The target is large ribosomal subunit protein uL18, a component of the ribosome. Its binding site centers on a set of strands, flanked by loops and helices, and the binder is an antibody Fv. All structures and binding effects described here are computed, and none has been tested by experiment.

Target sequence: MISKPDKNKLRQKRHTRVRGKISGTTETPRLNVFRSNTNIYAQVIDDVTGTTLASASSLKLTGTKTEQAAEVGKLVAEAAKAKGVEEVVFDRGGYLYHGRVAALATAAREAGLKF

Starting design: VH: EVQLVESGGGLVQPGGSLRLSCAASGYTFTSYFMNWVRQAPGKGLEWVGWINTGSGKTTYAADFKRRFTFSLDTSKSTAYLQMNSLRAEDTAVYYCAKEPDKEYYGGLGMDVWGQGTLVTVSS VL: DIQMTQSPSSLSASVGDRVTITCSASQDIVTLLNWYQQKPGKAPKVLIYFANNLESGVPSRFSGSGSGTDFTLTISSLQPEDFATYYCQQVFKLPYTFGQGTKVEIK

Numbering runs sequentially along each chain, without a standard antibody scheme. Binder residues are marked VH or VL, and unmarked residues belong to the target. At the start, VH F33, W50 and E99 gather around K60, while VL L32 and F92 lie against Y41.

The first variant, T to N at VL position 31 in CDR-L1, is expected to improve binding. Both residues hydrogen-bond to the strand residue Q43, while VH Y104 loses its backbone bond to S55 and its packing on A79 and A82. These contacts do not explain the gain, though the longer amide may suit Q43 better. The substitution is kept.

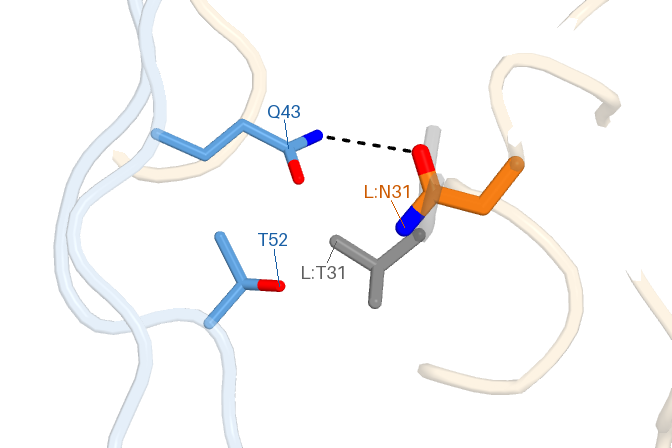
T to N at VL position 31 near Q43 and T52, with the old side chain gray, the new one orange and target residues blue. Each close-up shows one of several predicted models, with close polar atoms joined by dashes; a bond that most other predictions lack is treated as absent in the text.

Following N to F at VL position 31, the target is predicted to be bound far less well than by the best design so far. No reliable pose emerges. A phenyl ring cannot replace the hydrogen bond to Q43 and may be too bulky here.

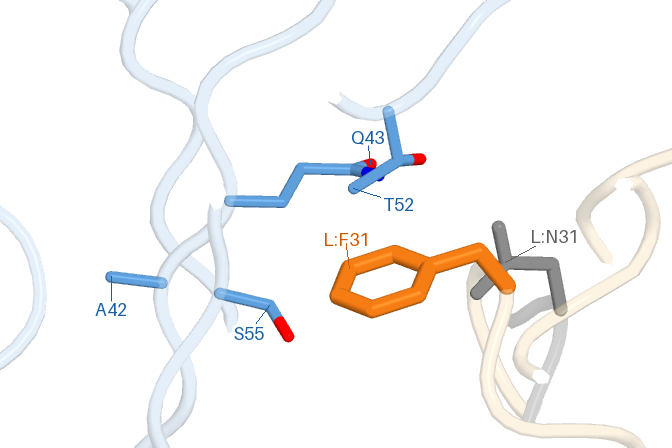
N to F at VL position 31, with A42, Q43, T52 and S55.

Y to I at VL position 96, in CDR-L3, is expected to raise affinity. The tyrosine only grazes L59, and the isoleucine makes no consistent target contact. However, VH Y104 regains its backbone bond to S55 and packs on K83, and VH L108 packs on K60. The effect is probably indirect, with the smaller residue letting CDR-H3 settle. This substitution is also carried forward.

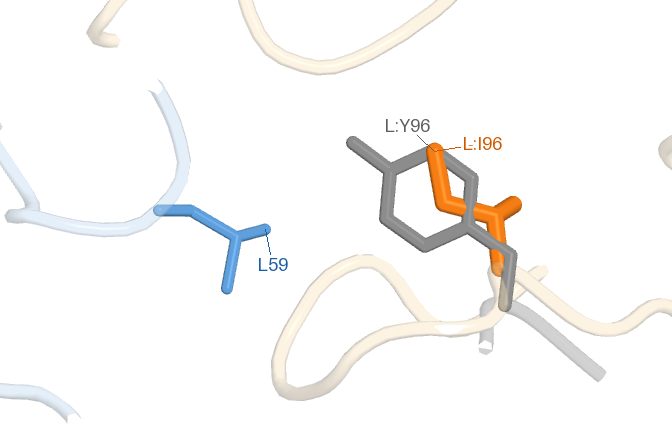
Y to I at VL position 96, with L59.

L to W at VL position 94, in the same loop, is expected to weaken binding greatly. Leucine rests against the target's loop residue L59, which tryptophan hardly reaches. CDR-H3 gains hydrogen bonds to S55 and K60, but VH L108 loses its packing on K60. The large ring apparently fits poorly where leucine makes a compact nonpolar contact.

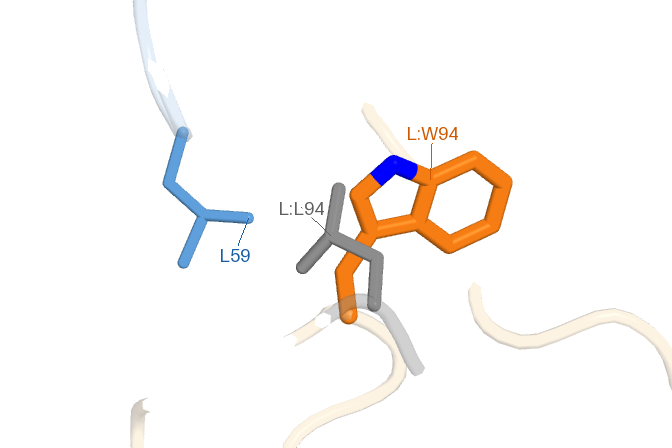
L to W at VL position 94, with L59.

With W to L at VH position 50, in CDR-H2, predicted binding falls far below that of the best design so far. Tryptophan covers both L59 and K60, whereas the leucine variant cannot be placed with confidence. A broad ring is probably needed to span these neighbors.

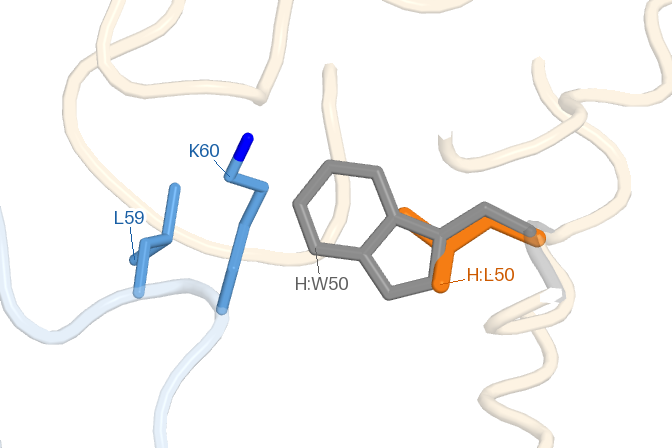
W to L at VH position 50, overlaid on the earlier design's pose, with L59 and K60.

F to L at VL position 92, in CDR-L3, is expected to lower affinity. Leucine still packs on F34 and Y41, but the backbone hydrogen bond to Y41 disappears, as does the backbone pairing of VH G106 with S55. Phenylalanine may fit this aromatic patch in a way that also positions the main chain.

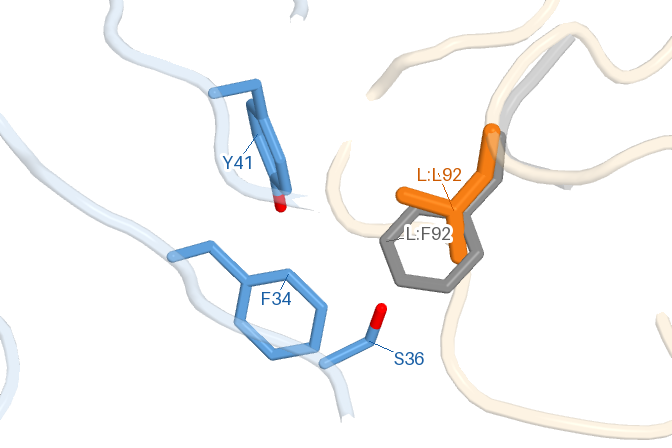
F to L at VL position 92, with F34, S36 and Y41.

G to L at VH position 106, in CDR-H3, is expected to weaken binding severely. The glycine backbone hydrogen-bonds to S55 and K60, and with leucine no dependable pose is found. So close an approach probably leaves little room for a side chain.

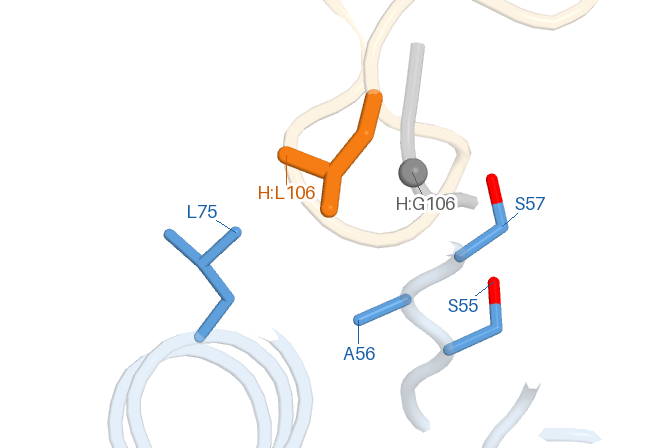
G to L at VH position 106, with S55, A56, S57 and L75.

Following N to P at VL position 31, the target is predicted to be bound much more weakly. In the best design so far, the asparagine hydrogen-bonds to both Q43 and T52. Proline has no polar side chain and restricts the backbone, either of which could explain why its pose is uncertain.

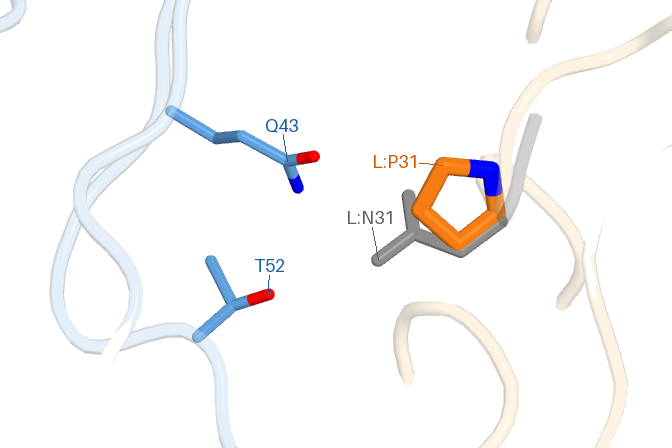
N to P at VL position 31, with Q43 and T52.

G to T at VH position 106 is expected to reduce affinity. Threonine packs on A56 but gives up the backbone bonds to S55 and K60. The penalty is milder than with leucine, consistent with crowding that grows with side-chain size.

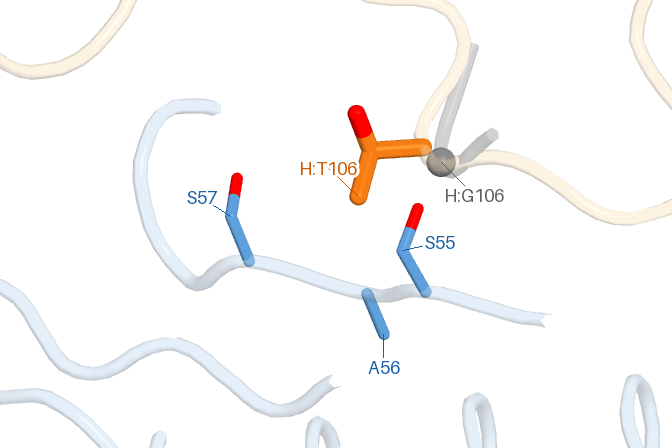
G to T at VH position 106, with S55, A56 and S57.

L to P at VL position 94 is expected to weaken binding. Proline still packs on L59, and VL F50 gains contact with T52, but VH L108 again loses K60. Both replacements at this position share that loss, suggesting that leucine helps the neighboring loops fit together.

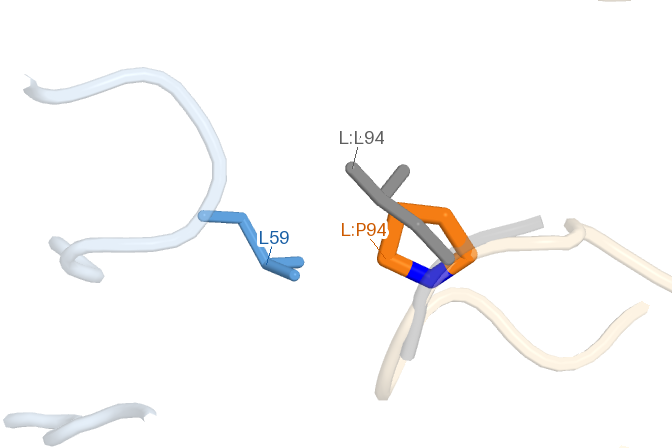
L to P at VL position 94, with L59.

With N to D at VL position 31, predicted binding is poorer than for the best design so far. Aspartate keeps the hydrogen bonds to Q43 and T52 and adds one to Y41. In CDR-H3, VH Y104 gains a bond to S55 while VH G106 loses its pairing there. The cost of partly burying a charge may outweigh the added bonding.

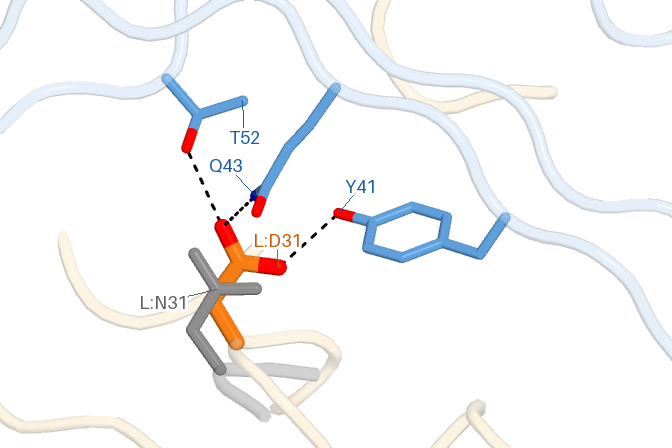
N to D at VL position 31, with Y41, Q43 and T52.

F to V at VL position 92 is expected to lower affinity. Valine keeps both the packing and the backbone bond at Y41 but no longer reaches F34. Each aliphatic replacement thus appears to do only part of what phenylalanine does.

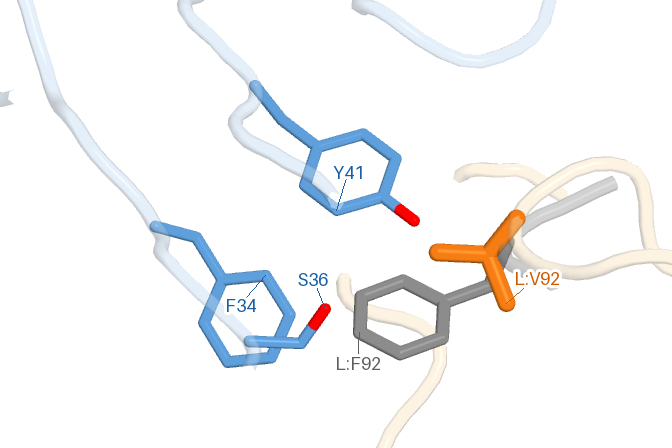
F to V at VL position 92, with F34, S36 and Y41.

Y to T at VH position 104, in CDR-H3, is expected to improve binding greatly. Tyrosine packs on the helix residues A79 and K83. Threonine instead hydrogen-bonds to K83, keeps the backbone pairing with S55 and bonds further to that residue.

The surrounding loop adjusts: VH E103 pairs with the S55 backbone, VH G106 exchanges its pairing for a different bond to S55, and VH G107 bonds to K60. VH L108 loses K60 and VL N31 loses T52, so neither contact is indispensable. A small polar residue seems to let CDR-H3 lie more snugly along the strand. This variant becomes the best design so far.

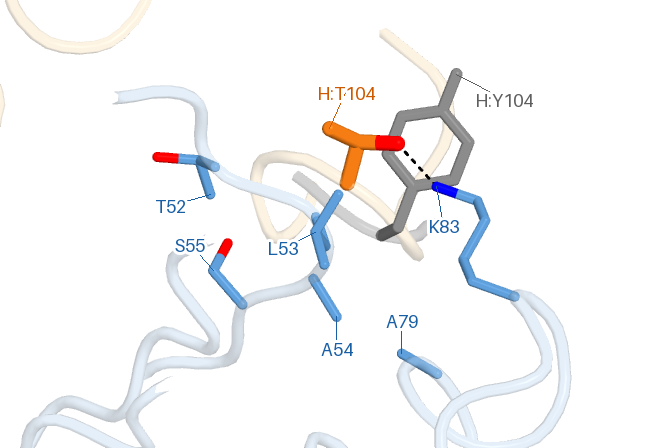
Y to T at VH position 104, with T52, L53, A54, S55, A79 and K83.

Following Y to F at VH position 105, the target is predicted to be bound about as well as before. Both rings pack on the strand residue T52, so the hydroxyl appears to contribute little. Tyrosine is retained.

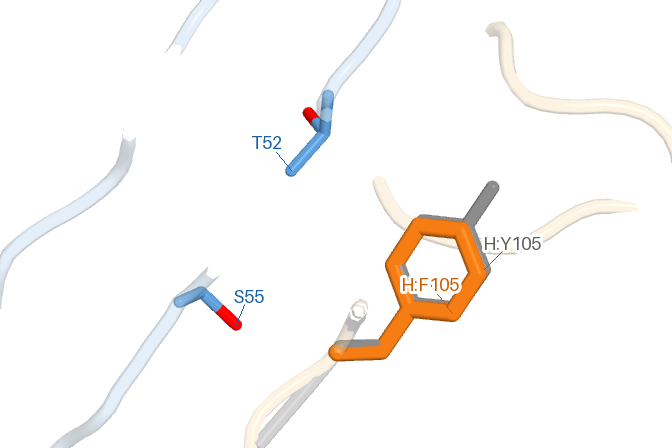
Y to F at VH position 105, with T52 and S55.

T to M at VH position 104 is expected to lower affinity sharply. Methionine keeps the bonds to S55 but packs on K83 without hydrogen-bonding to it. The bonds from VH E103 to S55 and VH G107 to K60 are lost, along with the packing of VL F50 on Q43. Like tyrosine, methionine may be too large for the arrangement that threonine allows.

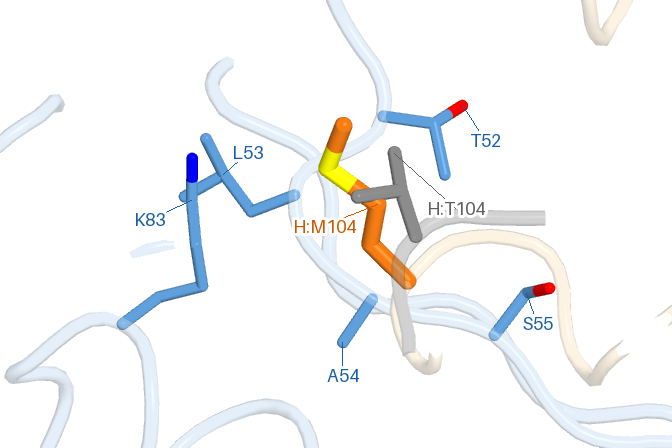
T to M at VH position 104, with T52, L53, A54, S55 and K83.

Y to H at VH position 105 is expected to weaken binding. Histidine leaves T52 and only brushes S55. Although VL F50 gains packing on S55, VH T104 loses its hydrogen bonds to S55 and K83. A larger, less polar ring on T52 probably steadies the adjacent residue.

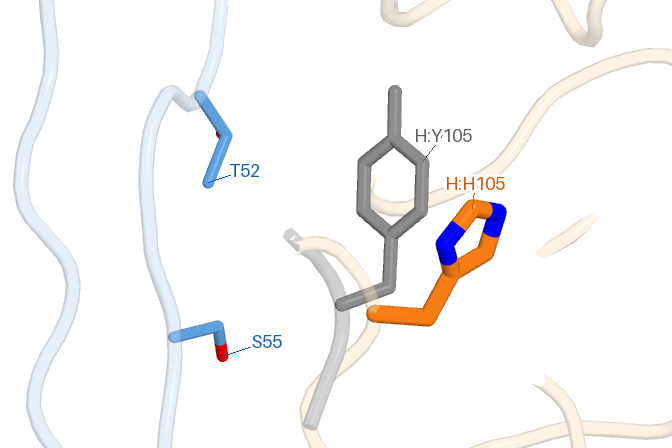
Y to H at VH position 105, with T52 and S55.

The best design overall combines T to N at VL position 31, Y to I at VL position 96 and Y to T at VH position 104. Its interface is modeled with confidence, and it is predicted to bind far better than the starting design.

Final design: VH: EVQLVESGGGLVQPGGSLRLSCAASGYTFTSYFMNWVRQAPGKGLEWVGWINTGSGKTTYAADFKRRFTFSLDTSKSTAYLQMNSLRAEDTAVYYCAKEPDKETYGGLGMDVWGQGTLVTVSS VL: DIQMTQSPSSLSASVGDRVTITCSASQDIVNLLNWYQQKPGKAPKVLIYFANNLESGVPSRFSGSGSGTDFTLTISSLQPEDFATYYCQQVFKLPITFGQGTKVEIK

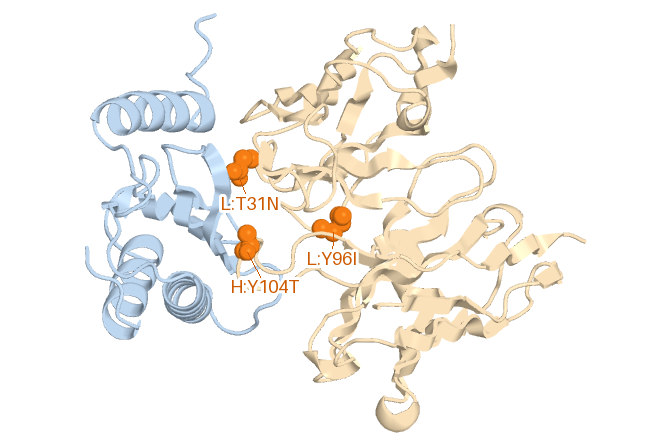
The final complex, with the target pale blue, the binder pale orange and side chains that differ from the start shown as orange spheres.

The predictions favor a binder whose CDR-H3 backbone runs closely along S55. This calls for a small polar threonine at VH position 104 to meet K83, tyrosine or phenylalanine at VH position 105 against T52, and glycine at VH position 106. At L59 and K60, they favor tryptophan at VH position 50 and leucine at VL position 94, alongside the unvaried salt bridge from VH E99. Nearby, isoleucine is preferred to tyrosine at VL position 96. F34 and Y41 are best met by phenylalanine at VL position 92, and Q43 by a neutral asparagine at VL position 31.

The changes to avoid, on these predictions, are added bulk at VH positions 104 and 106, smaller side chains in place of the rings at VH positions 50 and 105 and VL position 92, tryptophan or proline at VL position 94, and nonpolar or acidic residues at VL position 31.